Client: How does a minibinder grip a site that mixes acidic and basic side chains with aromatics and a strand edge? The target is a BrnT family toxin from Nostocales.

Target: MSELRFEWDERKAKSNEQKHGVSFNEAETVFYDENARLLYDPEHSLEEDRYILLGMSASLRLLLVCHLYQESQEVIRIISARKATKREHQQYQSFLS

Starting binder: VEIELQVRSLYELEERLDDAQREVRGDEGLEGESIRVERIVRRLPDGTFRLRIRFRAPDGRESPALRALAERVAARFAEEQRR

Computed backbone of the complex, before any changes:
Amino acid sequence: MSELRFEWDERKAKSNEQKHGVSFNEAETVFYDENARLLYDPEHSLEEDRYILLGMSASLRLLLVCHLYQESQEVIRIISARKATKREHQQYQSFLS
Amino acid sequence: VEIELQVRSLYELEERLDDAQREVRGDEGLEGESIRVERIVRRLPDGTFRLRIRFRAPDGRESPALRALAERVAARFAEEQRR
């Protein structure tokens, strides 16, 4: 299915933008990067459907986007987003080959 | 309340989402109220995108303030498309 539904807390979006310089509007575009990789953090995953997406935004920045997937509503809730670190850039590049 | 727009690229999608965000954040008539903004994006076969934005109060009721917000966003989208 090609339709995606996004939501987030506007106060969280504002604070994330102030803290990390990344809007959730830009973060949303990462979900259309065909080279994006879904990362899994086993220390946090069992308490909620939390995922981390590493991918390129429409503004050509590599981001990490922390989100929840609410299967019953088929909606993606963006929790946070930030620019990738140097190590994460190297990780992403390794997937392109 | 729902508005719809077709955009031609992910860059345009981000710009329209930013425009909508400015209207939401600048709306003093909804200050202190928690509203839900749902963004529904579909990639079309021709490679363009359909963006739908739904504005809802926490209790699901409609209000003149919420409708006015949606109309401002729609007007802004229409103005941007003439450029």
């Amino acid at each position: 299915m090609s339709e995606l539904r996004f939501e987030w807390d506007e106060r969280k979006a504002k604070s994330n933008e102030q803290k990390h310089g990344v809007s959730f509007n830009e973060a949303e575009t990462v979900f259309y990067d065909e080279n994006a990789r879904l990362l899994y953090d086993p220390e946090h995953s069992l308490e909620e459907d939390r995922y981390i997406l590493l991918g390129m935004s429409a503004s050509l920045r590599l981001l990490l986007v922390c989100h929840l997937y609410q299967e019953s509503q088929e909606v993606i809730r963006i929790i946070s987003a930030r620019k990738a670190t140097k190590r994460e850039h190297q990780q992403y590049q390794s997937f392109l080959s | 309340v729902e508005i719809e727009l077709q955009v031609r690229s992910l860059y345009e999608l981000e710009e329209r989402l930013d425009d909508a965000q400015r209207e939401v954040r600048g709306d003093e008539g909804l200050e202190g109220e928690s509203i839900r903004v749902e963004r529904i994006v579909r990639r079309l076969p021709d490679g363009t995108f359909r963006l739908r934005i739904r504005f809802r109060a926490p209790d699901g009721r409609e209000s003149p303030a919420l409708r006015a917000l949606a109309e401002r966003v729609a007007a802004r989208f229409a103005e941007e498309q003439r450029r």

Consultant: It must satisfy polar groups as it displaces their water. Here the binder's second strand pairs with the target's edge while its first helix lies alongside. Every structure and outcome I describe is a model prediction, not an experimental result.

Client: The first candidate changes glutamate 14 to asparagine and arginine 42 to tyrosine. Glu14 hydrogen-bonds to the target's Ser59 and rests against the like-charged Glu26, while Arg42 packs against its Glu3. What does the pair do to affinity?

Consultant: Lowers it sharply, by prediction. No reliable complex emerges, and neither substitution can be blamed alone.

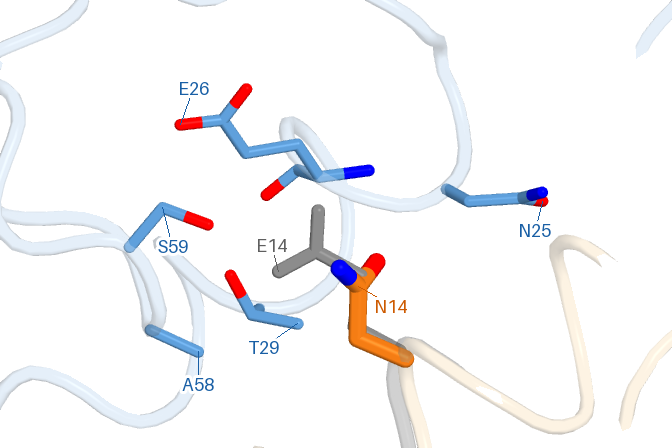
Glutamate 14 to asparagine near the target's Glu26 and Ser59, with the old side chain gray, the new one orange and target residues blue. Only one of the repeated predictions is pictured each time, with dashes for its possible hydrogen bonds; the discussion ignores those that don't recur across predictions.

Client: The binder's Arg25 forms a salt bridge with the target's Glu17 and lies against its Lys14. Should arginine 25 to serine be avoided?

Consultant: Yes, predicted binding drops steeply, with no dependable pose. Serine probably lacks the reach and charge to engage that glutamate.

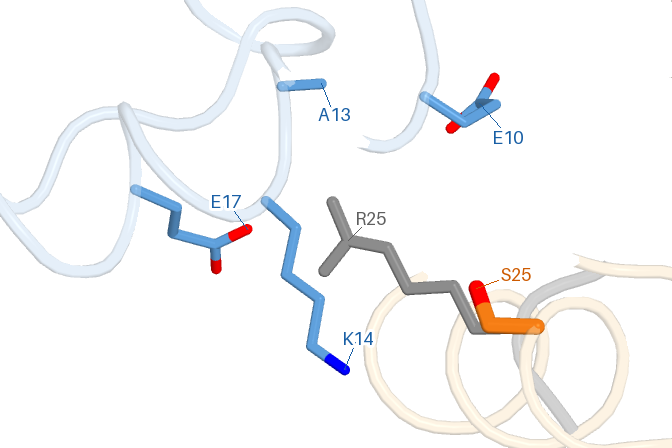
Arginine 25 to serine, overlaid on the reference pose, near the target's Lys14 and Glu17.

Client: Take aspartate 18 to asparagine with valine 41 to isoleucine. Asp18 hydrogen-bonds to the target's Asn25, while Val41 pairs with its Leu4 backbone and contacts Tyr32. Would this candidate bind weaker or stronger than the reference?

Consultant: Stronger, the model expects, so it becomes the reference. Asn18 adds a hydrogen bond to the target's Ser23, and Ile41 adds packing against its Phe6 and Glu28. The binder's Val24, Ser34 and Ile35 also gain contacts, though its Glu38 loses a salt bridge to the target's Arg5. Fuller packing or one less acid near an acidic surface could help, but I can't separate them.

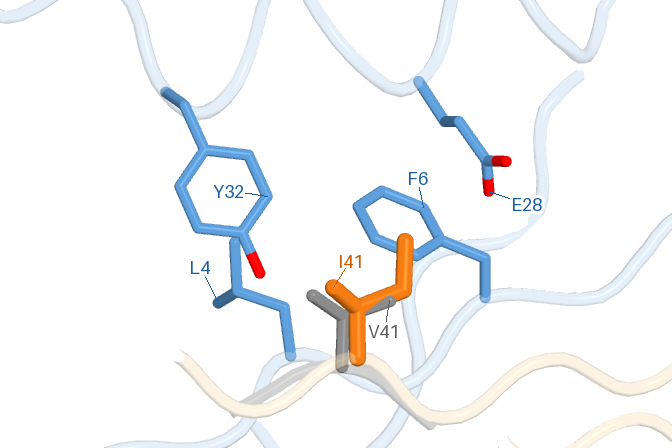
Valine 41 to isoleucine among the target's Leu4, Phe6, Glu28 and Tyr32.

Client: The binder's Glu38 now sits near a like charge, the target's Glu7. Does glutamate 38 to alanine cost us anything?

Consultant: Yes, much of the predicted binding, and the pose becomes uncertain. The contacts don't explain this, since removing a repulsion ought to help.

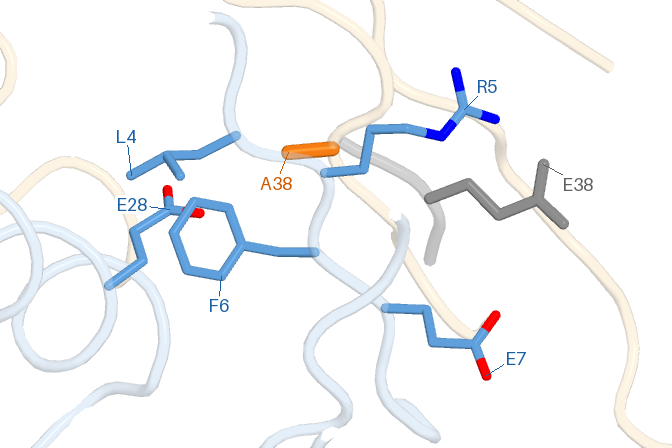
Glutamate 38 to alanine, overlaid on the reference pose, near the target's Arg5 and Glu7.

Client: Leu17 packs against the target's Asn25 and bonds to it through the backbone. Our Arg25 now bridges its Glu10 and Glu17. What do leucine 17 to arginine and arginine 25 to lysine do together?

Consultant: They cut predicted affinity severely, leaving no trustworthy placement. Keeping a positive charge at binder position 25 isn't enough in this pair, though either change could be responsible.

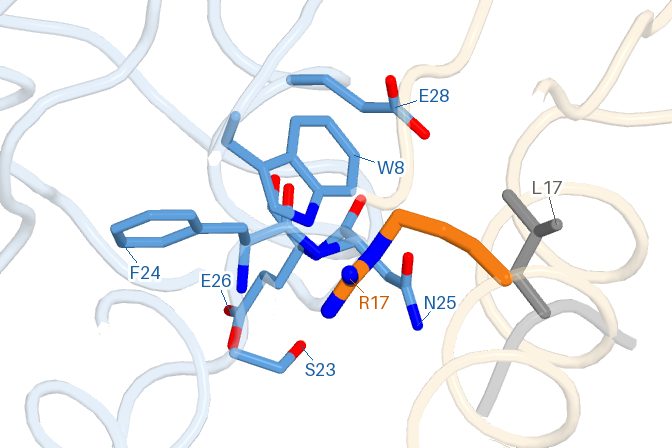
Leucine 17 to arginine, overlaid on the reference pose, near the target's Asn25 and Glu28.

Client: Should arginine 25 to leucine be avoided, given those two salt bridges?

Consultant: Yes, modelled binding drops. Leu25 packs against the target's Glu10 but can form neither bridge, which likely matters. The binder's Arg22 picks up the target's Glu17, while our Leu17 loses hold of its Asn25.

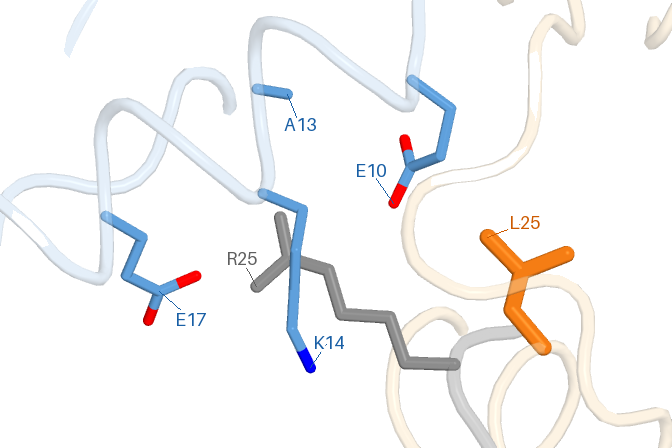
Arginine 25 to leucine near the target's Glu10, Lys14 and Glu17.

Client: Phe49, on the binder's third strand, packs against the target's Tyr32. Would phenylalanine 49 to asparagine bind weaker or stronger?

Consultant: Far weaker, by prediction, with no settled pose. A small polar amide is probably a poor replacement for a ring covering tyrosine.

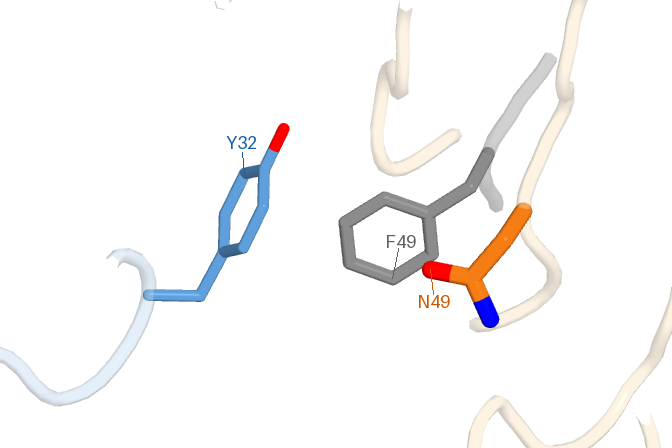
Phenylalanine 49 to asparagine beside the target's Tyr32.

Client: Our Arg39 pairs with the target's Phe6 backbone, packs against its Trp8, hydrogen-bonds to Asn25 and forms a salt bridge with Glu28. Does arginine 39 to tryptophan cost us anything?

Consultant: Yes, the computed loss is large, and no convincing complex forms. A rigid indole may be too bulky for that space.

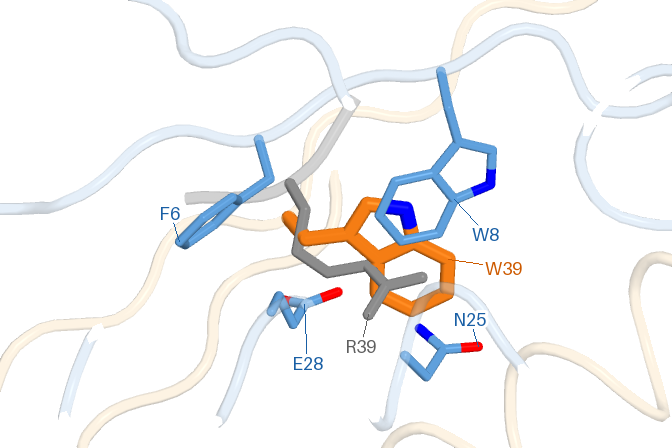
Arginine 39 to tryptophan among the target's Phe6, Trp8, Asn25 and Glu28.

Client: Ser34, in a binder loop, hydrogen-bonds to the target's Asp9. What does serine 34 to alanine do?

Consultant: Nothing meaningful; predicted affinity holds steady, and the reference keeps serine. Alanine only grazes the target's Asp9 and Arg11, suggesting the hydrogen bond contributes little.

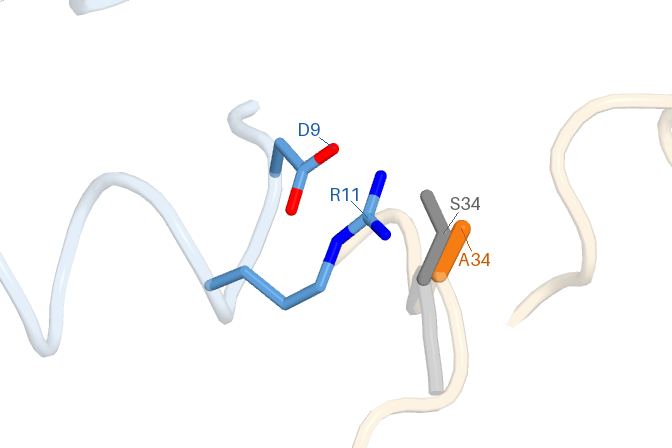
Serine 34 to alanine near the target's Asp9 and Arg11.

Client: The binder's Val24 rests against the target's Glu10. Should valine 24 to phenylalanine be avoided?

Consultant: Yes, binding is expected to fall. The ring still meets that glutamate, but the binder's Gly32 loses its backbone hydrogen bond to the target's Arg11. Perhaps the extra bulk nudges the loop.

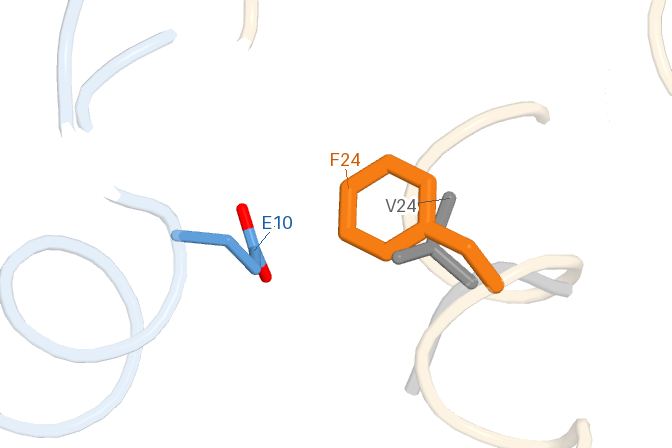
Valine 24 to phenylalanine beside the target's Glu10.

Client: Consider glutamine 21 to tyrosine with valine 37 to leucine. Gln21 hydrogen-bonds to the target's Glu17 and Asn25, while Val37 pairs with and packs against its Trp8. Weaker or stronger?

Consultant: Much weaker in the model, which finds no reliable arrangement. Losing the amide or the strand-friendly branching could each hurt.

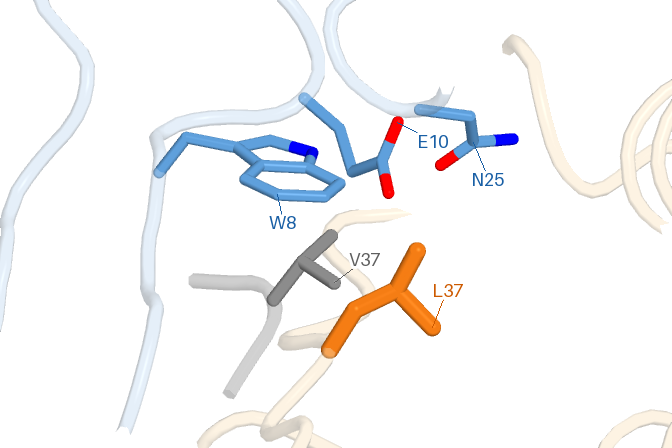
Valine 37 to leucine near the target's Trp8 and Glu10.

Client: Does glutamine 21 to glutamate, altering that same hydrogen-bonding amide, cost us anything?

Consultant: Yes, predicted binding falls heavily and the pose is unresolved. The shape is similar, but a donor becomes a negative charge near the target's Glu17, probably turning attraction into repulsion.

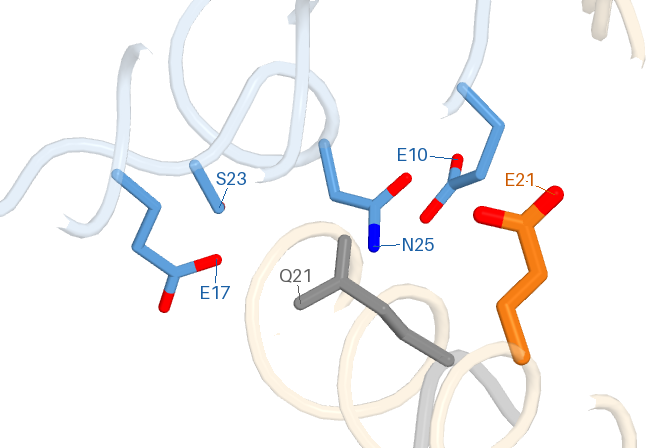
Glutamine 21 to glutamate, overlaid on the reference pose, near the target's Glu17 and Asn25.

Client: Leu10 packs against the target's Tyr32, and our Arg25 holds its Glu10 and Glu17. What do leucine 10 to valine and arginine 25 to tryptophan do?

Consultant: They lower computed affinity greatly, and the binder shifts. Val10 touches the target's Thr29 and Tyr32, but Trp25 finds no lasting partner. Lost salt bridges are a plausible cause, although valine may contribute.

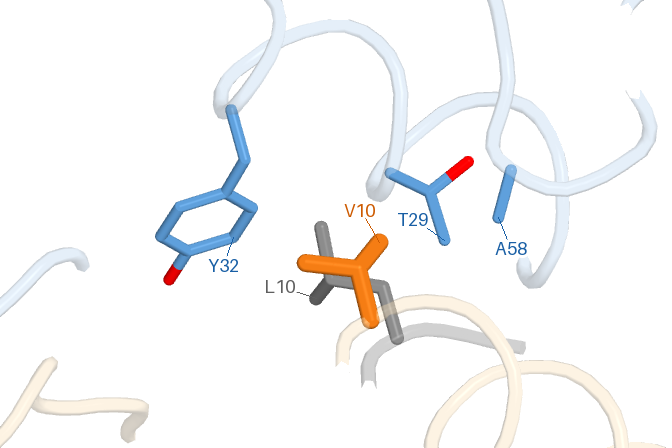
Leucine 10 to valine near the target's Thr29 and Tyr32.

Client: Our Glu14 contacts the target's Glu26 and Ser59, while our Glu33 just brushes its Arg11. Should glutamate 14 to methionine with glutamate 33 to tyrosine be avoided?

Consultant: Yes, predicted binding plunges, with no credible pose. Glu14's hydrogen bond may outweigh its repulsion, but both candidates replacing it carry a second substitution.

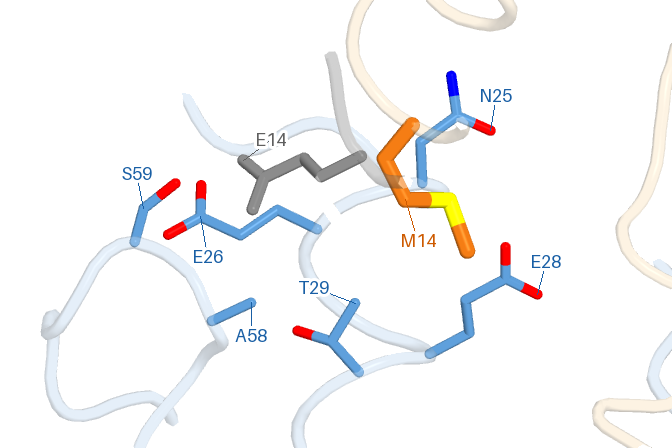
Glutamate 14 to methionine, overlaid on the reference pose, near the target's Glu26 and Ser59.

Client: Would arginine 39 to glutamine bind weaker or stronger? That arginine touches the target's Phe6, Trp8, Asn25 and Glu28.

Consultant: Stronger, by prediction, and this becomes the reference. Gln39 keeps the backbone pairing with the target's Phe6 and the packing against its Trp8, but drops the Asn25 and Glu28 contacts. Those losses don't explain a gain. Considering the tryptophan result, a slim, shorter side chain may simply fit more easily.

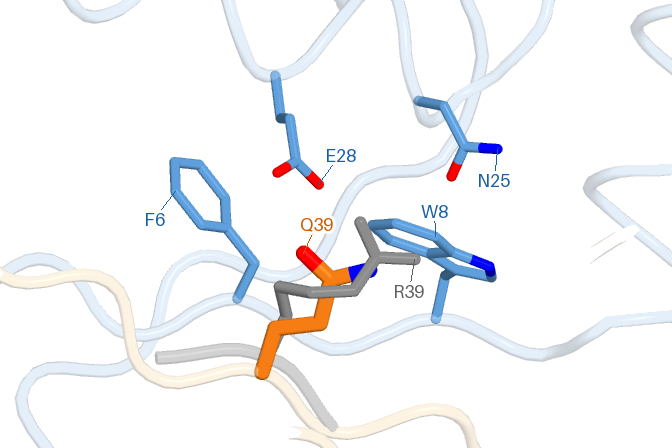
Arginine 39 to glutamine among the target's Phe6, Trp8, Asn25 and Glu28.

Client: Our Leu17 still lies against the target's Asn25. Does leucine 17 to histidine cost us anything?

Consultant: Yes, a great deal of predicted binding. His17 keeps that contact and adds a hydrogen bond to the target's Glu28, but the binder's Asn18 and Gln21 both lose theirs to Asn25. One new bond apparently can't repay a disrupted network.

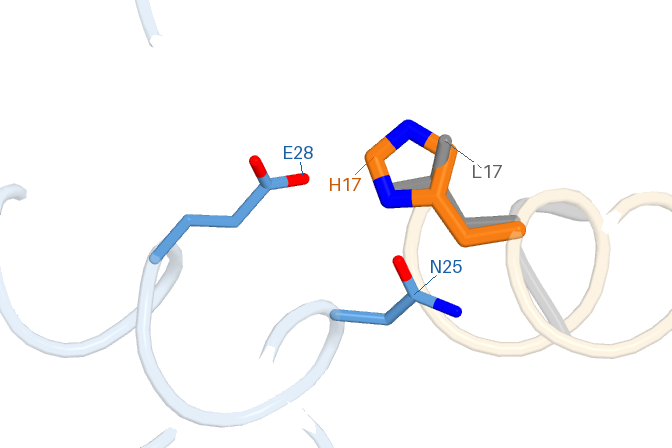
Leucine 17 to histidine near the target's Asn25 and Glu28.

Client: The binder's Arg43 pairs with the target's Ser2, backbone to backbone. What does arginine 43 to asparagine do?

Consultant: It lowers expected affinity drastically, and the placement becomes unreliable. A backbone contact alone doesn't explain that, though asparagine's weak preference for strands might.

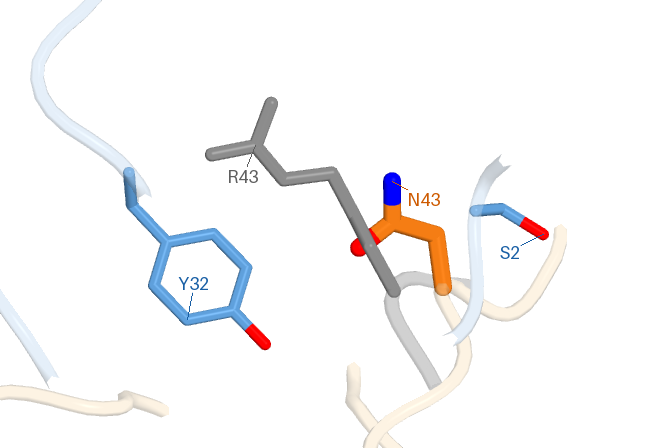
Arginine 43 to asparagine, overlaid on the reference pose, near the target's Ser2 and Tyr32.

Client: Which design comes out best?

Consultant: The one combining aspartate 18 to asparagine, valine 41 to isoleucine and arginine 39 to glutamine. It has a confidently modelled interface and is predicted to bind far better than the start.

Final binder: VEIELQVRSLYELEERLNDAQREVRGDEGLEGESIRVEQIIRRLPDGTFRLRIRFRAPDGRESPALRALAERVAARFAEEQRR

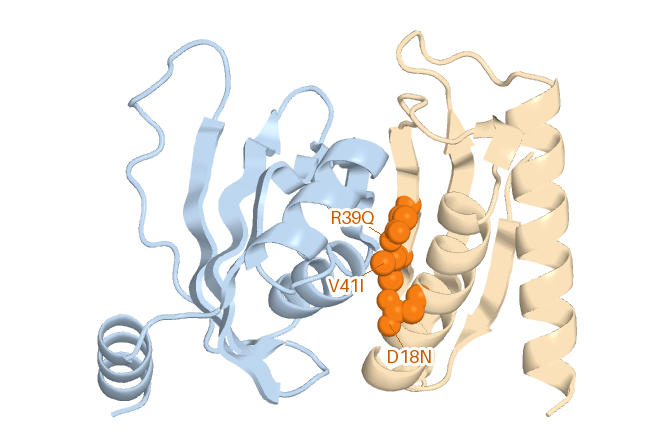
The final complex, with the target pale blue, the binder pale orange and side chains differing from the start as orange spheres.

Client: So what does this target want?

Consultant: The predictions favor a binder strand pairing with the target's Ser2, Leu4, Phe6 and Trp8 through Arg43, Ile41, Gln39 and Val37, respectively. They also favor covering its Tyr32 with hydrophobic side chains, our Phe49 and Leu10.

On the binder helix, they favor Arg25 for its reach and charge toward the target's Glu10 and Glu17, plus Leu17 and the neutral amides Asn18 and Gln21 around the target's Asn25.

Within the binder, they argue against bulky rings at 24 and 39, an acid at 21, histidine at 17 and asparagine at 43 or 49. Position 34 tolerates alanine. Glu38, and less certainly Glu14, appear worth keeping despite the like charges nearby.